Scientist: The target is a HEAT repeat domain-containing protein from Leptospira biflexa.

Target sequence: MKRIFIFLLIVTSIGIYSESLDPIKLEKITSFLTQIRHTNDVDWKNGLESIDPNPVPYLENVIASNTVRTYVKGNAIEALKALQSNEADTLLIKVFGDANGSKNLRKSAIRVYAEKNATVNESKTKAVFSTTLKEKEFLDFSTKQIDTAKSKKQFQKQGSQLGKTDMLLKKKTD

Starting binder: SFTDKEIQFIIDNAYLLLDDKGVDEEKVTDTALAVIAKAEELGLEDQVGDLVEDAVEALIASEQ

Structure prediction before any mutation:
């Protein structure tokens, strides 16, 4: 009986020293994500990395929170596009691969993953979606997002002003 | 004032709330645009994310 008790205390103590997020940095990252002025990848990356050089665990906590507002989670997903680490890609896959997650947050993660990766390695991007997504709705959406990402990059290379985006908005209302 | 990219970003985030709720996307867009315009008028731009989410939640509740 005494030997079993000592063993349990040792295991419990080891678990206590596990990693935890800095609550001050979590609050700063969450507050940064409430600001909508960060509409390009450089601003997202610089803002997050100025708070912590590895912001991905904080973004995961924000996305998983039961108390964080939906638009803040959407911003956390969008910010992952700006981070070129394997951890950012892994978190995106975790979000869209969670069958119990919000459908729209899963779709946002699919879109961001496609925007980030489809023009770099289309075949790998397709393979990630086909091995991760089980639902026809999300598989079809992922194909559309790959095509959209490719078209968006083509317009950017042509240097044309996106001030004529009425064509794209019109298609959204159909 | 908000740029076109910022406006579209706010609208896209508002759509996250729909999640198969059956509310017309055009109503969500119109609601978000009205809140954005009011936030600019009143100097409340820093709160626009919370204000839009509040208004769209109210729209969804009224359609249920």
């Amino acid at each position: 009986m005494k030997r079993i008790f000592i063993f349990l205390l040792i295991v419990t103590s080891i678990g206590i020293y596990s990693e935890s997020l800095d609550p001050i940095k979590l609050e700063k990252i969450t507050s940064f994500l409430t600001q909508i002025r960060h509409t390009n990848d450089v601003d997202w990356k610089n803002g997050l990395e100025s708070i912590d050089p590895n912001p991905v665990p904080y973004l995961e906590n924000v996305i998983a929170s039961n108390t964080v507002r939906t638009y803040v989670k959407g911003n956390a997903i969008e910010a992952l596009k700006a981070l070129q680490s394997n951890e950012a890609d892994t978190l995106l896959i975790k979000v869209f691969g969670d069958a119990n997650g919000s459908k729209n947050l899963r779709k946002s993660a699919i879109r961001v993953y496609a925007e980030k990766n489809a023009t770099v390695n289309e075949s790998k991007t397709k393979a990630v979606f086909s091995t991760t997504l089980k639902e026809k709705e999300f598989l079809d959406f992922s194909t559309k997002q790959i095509d959209t990402a490719k078209s968006k990059k083509q317009f950017q290379k042509q240097g044309s002003q996106l001030g004529k985006t009425d064509m794209l908005l019109k298609k959204k209302t159909d | 004032s908000f740029t076109d990219k910022e406006i579209q970003f706010i609208i896209d985030n508002a759509y996250l709330l729909l999640d198969d709720k059956g509310v017309d996307e055009e109503k969500v867009t119109d609601t978000a645009l009205a809140v954005i315009a009011k936030a600019e008028e009143l100097g409340l731009e820093d709160q626009v994310g919370d204000l839009v989410e509040d208004a769209v939640e109210a729209l969804i509740a009224s359609e249920q």

Colleague: Every structure and binding outcome we discuss comes from computational prediction, not from measurement.

Scientist: The first variant combines N13H and D20Y. In the binder's first helix, N13 lies against target Y71 and hydrogen-bonds to target N75. In the following loop, D20 forms a salt bridge with target K103. What happens?

Colleague: The pair is predicted to weaken binding greatly. H13 still bonds to N75 but leaves Y71, and Y20 finds no lasting partner. Binder Y15 and L16 also lose contacts with target N104. Giving up the salt bridge may contribute, but the two edits can't be separated.

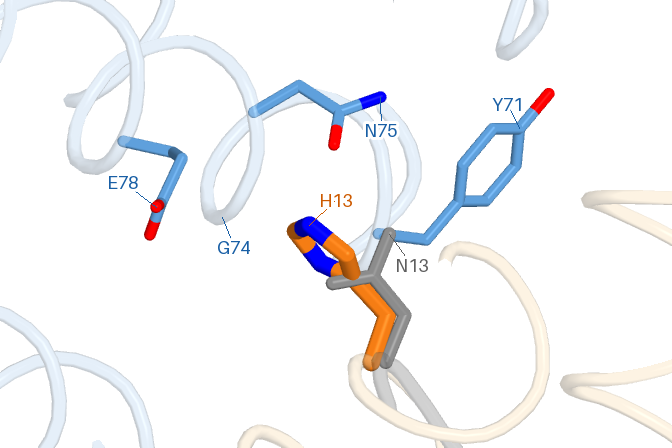
N13H near target Y71, G74, N75 and E78, with the old binder laid onto the new pose, the old side chain gray, the new one orange and target residues blue. Throughout, dashed lines are the polar contacts of just the one model drawn; the discussion ignores those that don't recur across predictions.

Scientist: What about E53I with E57S, in the binder's third helix? Both glutamates pair with target R69. E53 also rests against target R69, T70 and Y71, and hydrogen-bonds to the backbone of the latter two.

Colleague: This variant scores far below the starting design, and the prediction can't place it reliably on the target. Neither new side chain is charged, so losing acids around R69 is a plausible cause.

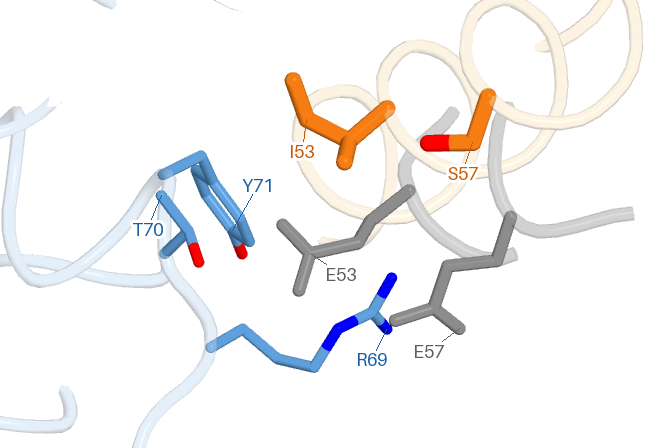
E53I and E57S, with target R69, T70 and Y71.

Scientist: G49V puts a side chain on that same helix, where the glycine only grazes target Y71. How does it fare?

Colleague: It is expected to reduce affinity sharply, and no dependable bound arrangement emerges. Glycine may let the helix approach the target closely, with no room for a branched valine.

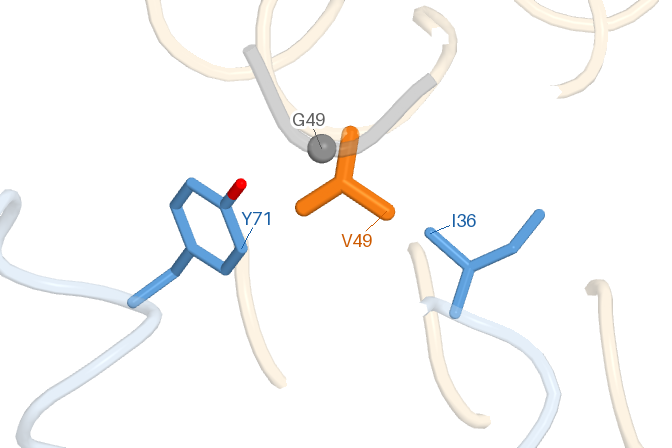
G49V, with target I36 and Y71.

Scientist: Take Y15E with E53D. Binder Y15, in the first helix, hydrogen-bonds to target N104 through its own backbone, while E53 engages the target's R69 to Y71 stretch.

Colleague: Predicted binding is much weaker. E15 keeps the backbone bond. D53 still pairs with R69 and touches Y71, but no longer bonds to the target backbone, and binder E57 loses its salt bridge. Aspartate may be too short for the job, though Y15E could share the responsibility.

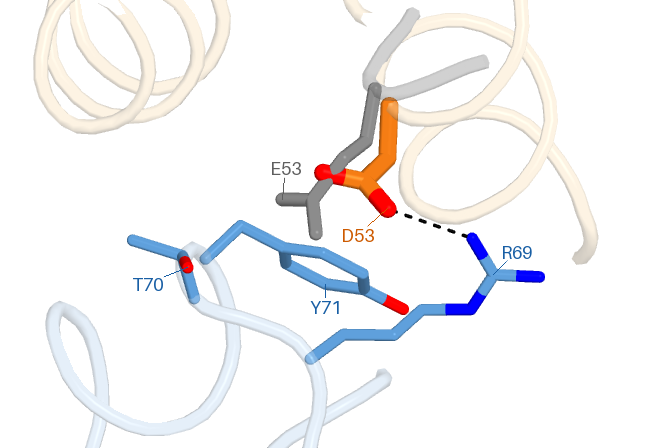
E53D, with target R69, T70 and Y71.

Scientist: Binder D54, also in the third helix, makes another salt bridge to target R69. What does D54Y do?

Colleague: It scores below the starting design. The tyrosine hardly reaches R69, and binder D50 stops packing against target Y71. A neutral ring probably can't make up for the lost charge pairing.

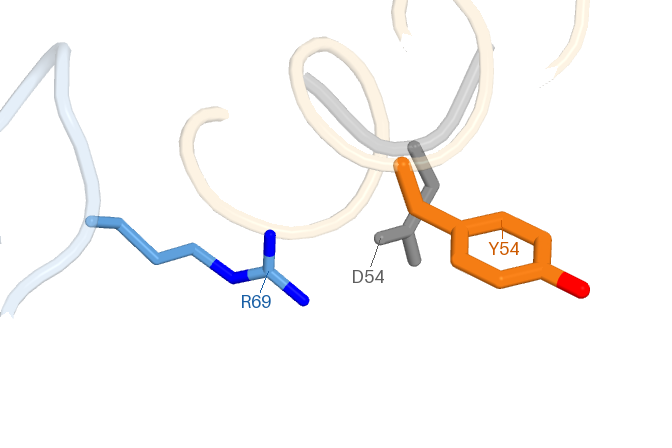
D54Y, with target R69.

Scientist: How about N13F with V48A? Binder N13 contacts target Y71 and N75, and V48, in the third helix, leans on target I36.

Colleague: Together they are expected to reduce affinity substantially. F13 lies against target Y71, G74 and N75 but can't form the hydrogen bond, and A48 only brushes I36. The bonds from binder Y15 to target N104 and binder D19 to target S102 also disappear. Either edit might unsettle the fit.

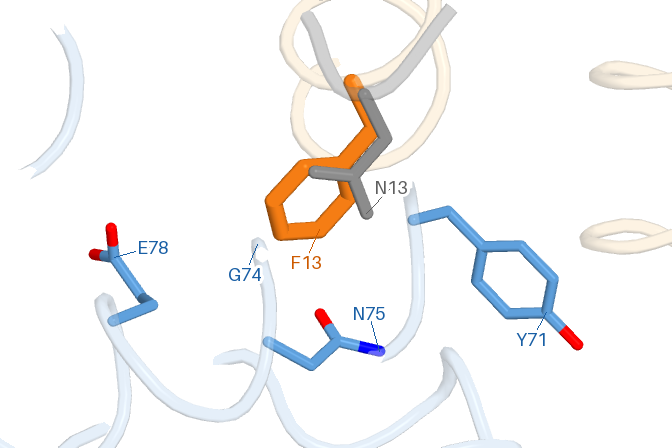
N13F, with target Y71, G74, N75 and E78.

Scientist: F9K changes a first-helix phenylalanine that sits against target W44, N75 and E78. What is the outcome?

Colleague: It is predicted to strengthen binding, and this variant becomes the current lead. K9 keeps contact with W44 and hydrogen-bonds to the backbone of target H38. A slender, flexible chain may suit this partly polar site better than a rigid ring.

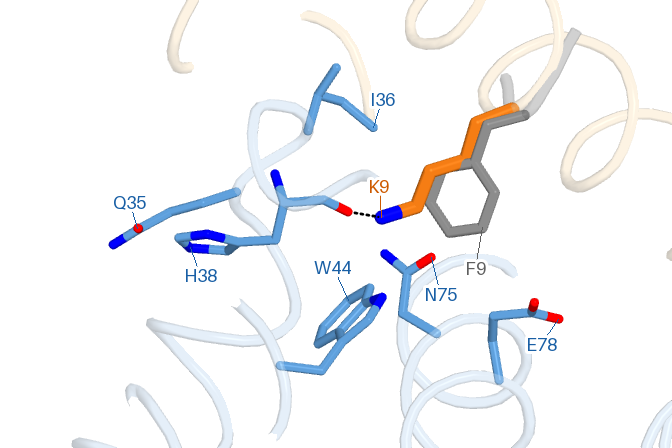
F9K, with target Q35, I36, H38, W44, N75 and E78.

Scientist: On that lead, E57D shortens one of the binder acids paired with target R69. Does it matter?

Colleague: The variant scores about level with the current lead, so it isn't kept. D57 has no steady contact. Binder E53 loses its salt bridge to R69, and binder K5 and E6 leave target T39, while binder D50 now packs against R69. The remaining acids may be enough for that arginine.

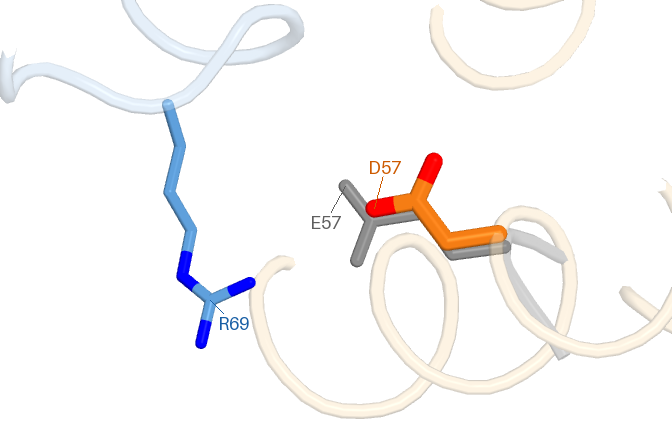
E57D, with target R69.

Scientist: And K9M? The binder's lysine touches target W44 and bonds to the backbone of target H38.

Colleague: Expected affinity is essentially unchanged, and K9 stays. Methionine gives up that bond and nestles against target I36, T39 and W44, while binder L16 loses its backbone bond to target N104. So neither the charge nor the H38 bond looks essential. What lysine and methionine share is a long, flexible chain.

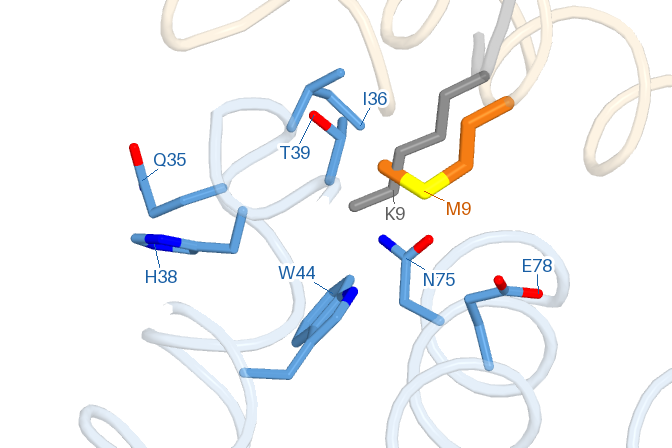
K9M, with target Q35, I36, H38, T39, W44, N75 and E78.

Scientist: E57M removes the charge with which binder E57 pairs with target R69. What follows?

Colleague: Predicted binding hardly moves, and the current lead stands. M57 has no stable partner, and again binder D50 packs against R69 as E53 loses its salt bridge. With both aspartate and methionine tolerated, position 57 seems peripheral.

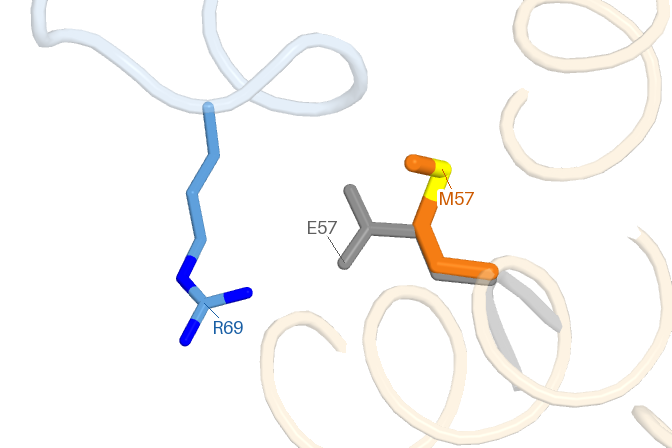
E57M, with target R69.

Scientist: Near the binder's N-terminus, F2 sits in a loop against target I36 and R37. What about F2Y?

Colleague: It scores much like the current lead and isn't carried forward. Y2 touches the same residues, so the ring presumably does the work and the hydroxyl adds little.

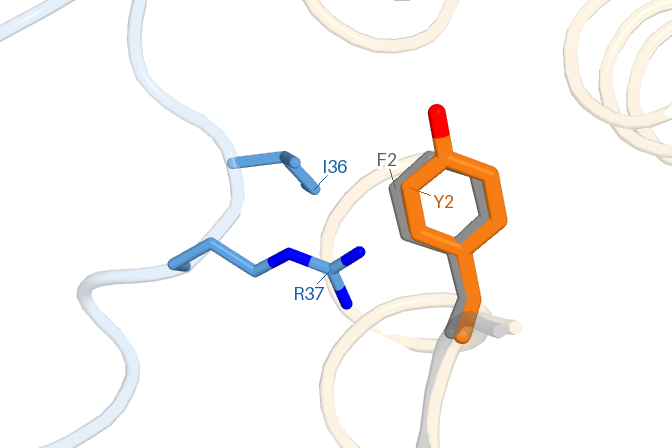
F2Y, with target I36 and R37.

Scientist: Now E53I comes by itself. In the lead, binder E53 has its salt bridge to target R69 and its bonds to the backbone of target T70 and Y71.

Colleague: It is predicted to weaken binding severely. I53 still packs against R69 and Y71 but makes none of those polar interactions. Binder L17 leaves target T70, and a new bond from binder K9 to target N75 doesn't compensate. Since the E57 edits also cost E53 its salt bridge, with little effect, the backbone bonds are probably the greater loss.

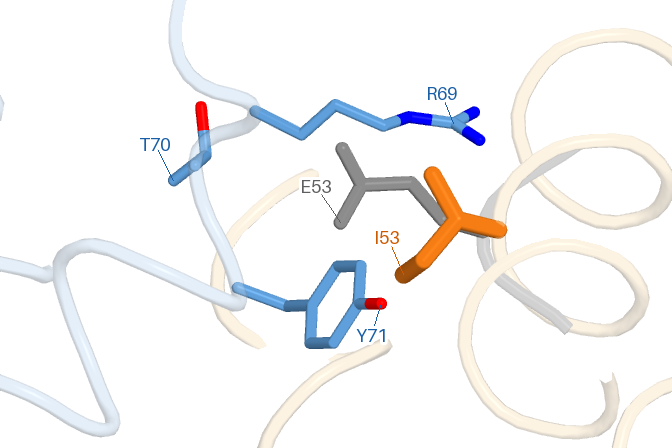
E53I, with target R69, T70 and Y71.

Scientist: L17A trims a first-helix leucine that rests on target T70. How does that compare?

Colleague: No real change in affinity is expected, and the lead keeps L17. The alanine scarcely meets T70, and binder L16 loses its contact there too. This packing appears to contribute little.

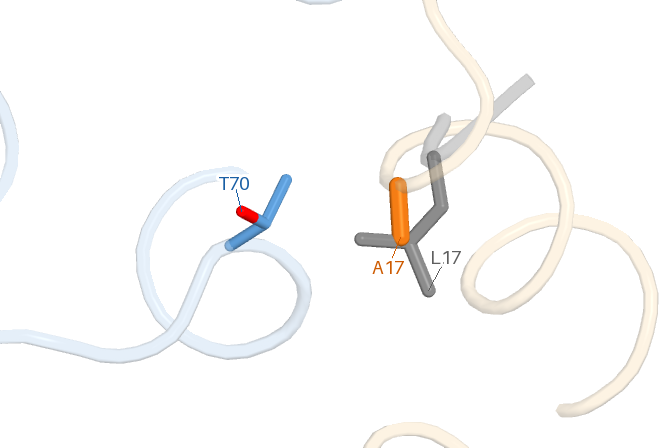
L17A, with target T70.

Scientist: Next door, binder L16 packs against target T70, N104 and L105, and its backbone bonds to N104. What does L16R do?

Colleague: That variant scores below the current lead. R16 keeps its N104 contacts, touches target G74, pairs with target E78 and hydrogen-bonds to target S108. However, it leaves T70 and L105 and comes close to the positive target R111. Repulsion and the loss of nonpolar packing may outweigh the new bonds.

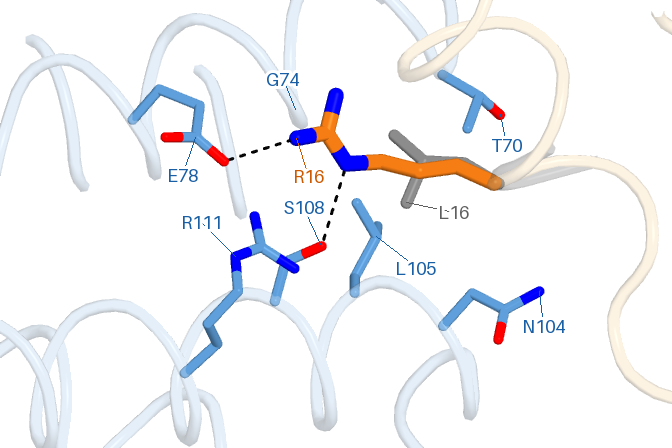
L16R, with target T70, G74, E78, N104, L105, S108 and R111.

Scientist: E53K reverses the charge of the binder glutamate that holds target R69, T70 and Y71. What is the prediction?

Colleague: A steep drop in predicted affinity, with no trustworthy placement of the binder. Lysine would face a positive arginine, and it can't accept hydrogen bonds from the target backbone as a carboxylate can.

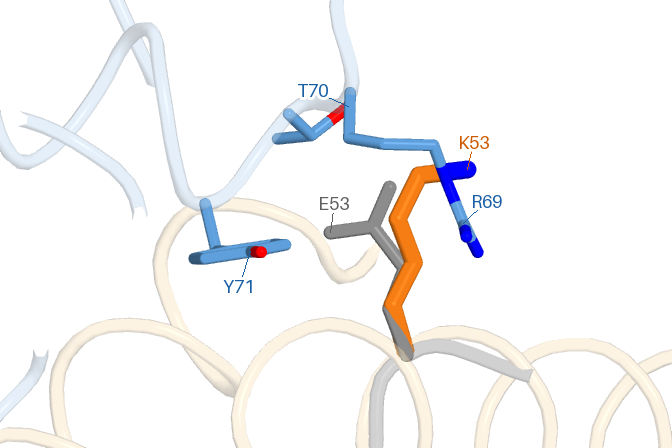
E53K, with the variant laid onto the earlier design's pose beside target R69, T70 and Y71.

Scientist: Consider Y15K with A32V. Binder Y15 bonds to target N104 through its backbone, and A32, in the binder's second helix, has no regular contact with the target.

Colleague: The pair is expected to enhance affinity, and both edits join F9K in the current lead. K15 keeps the backbone bond, V32 stays off the target, and binder E6 stops touching target T39. The contacts don't explain the gain, and neither edit can be credited alone.

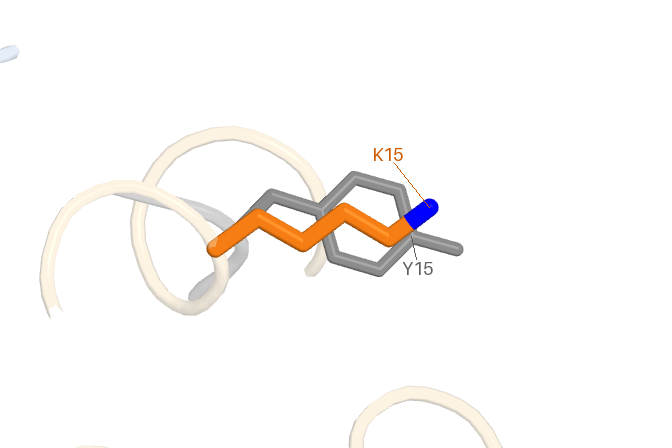
Y15K, with no target residue close enough to be drawn.

Scientist: What about G49I with E53H? Binder G49 lightly touches target Y71, and E53 bonds to the target's R69 to Y71 stretch.

Colleague: This variant scores far below the current lead and has no convincing bound structure. Crowding at 49 and loss of the carboxylate at 53 could each be responsible, as the earlier single edits at both positions suggest.

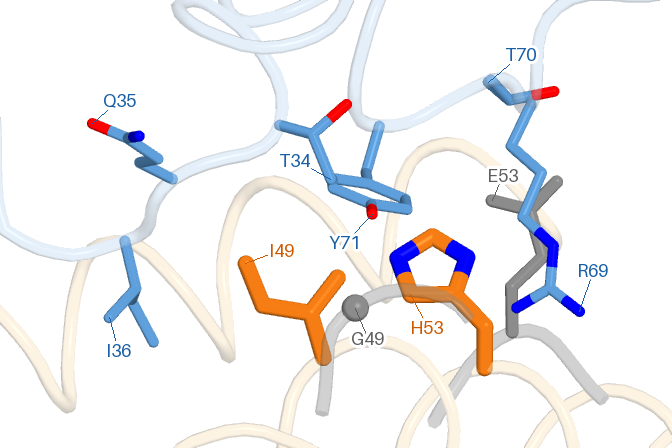
E53H and G49I, with target T34, Q35, I36, R69, T70 and Y71.

Scientist: Which design comes out best overall?

Colleague: The one carrying F9K, Y15K and A32V. It scores above the starting design, and its interface is predicted with confidence.

Final binder: SFTDKEIQKIIDNAKLLLDDKGVDEEKVTDTVLAVIAKAEELGLEDQVGDLVEDAVEALIASEQ

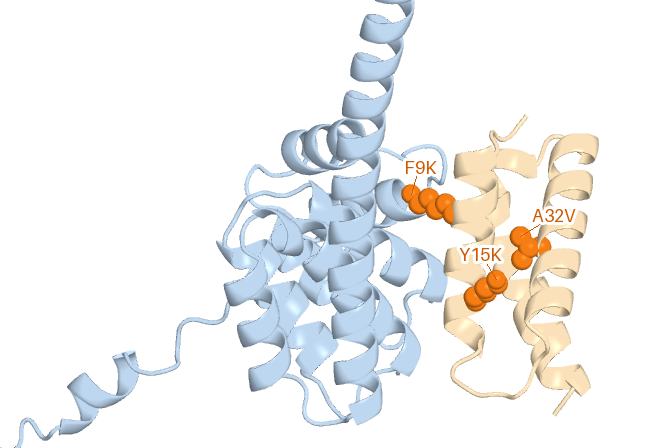
The final complex, with the target pale blue, the binder pale orange and side chains that differ from the start shown as orange spheres.

Scientist: So what does this target want from a binder?

Colleague: Above all, the predictions favor glutamate at binder position 53, where it reaches the backbone of target T70 and Y71 beside R69. Binder D50 and D54 also pair with that arginine, and the acid at 54 seems worth keeping. Glycine is favored at 49, probably for lack of room.

Along the binder's first helix, they favor a long, flexible side chain at 9, lysine or methionine, and leucine over arginine at 16. K15 and V32 are favored as a pair. Binder N13, V48 and D20 are sensible to retain for their contacts with target N75, I36 and K103, although they change only in paired edits. Binder D19 bonds to the target's S102 to N104 stretch but is never varied. Binder positions 2, 17 and 57 tolerate the replacements tried.

The predictions argue against bulk at 49, replacing the glutamate at 53, an aromatic in place of the acid at 54, and a positive charge at 16 near target R111.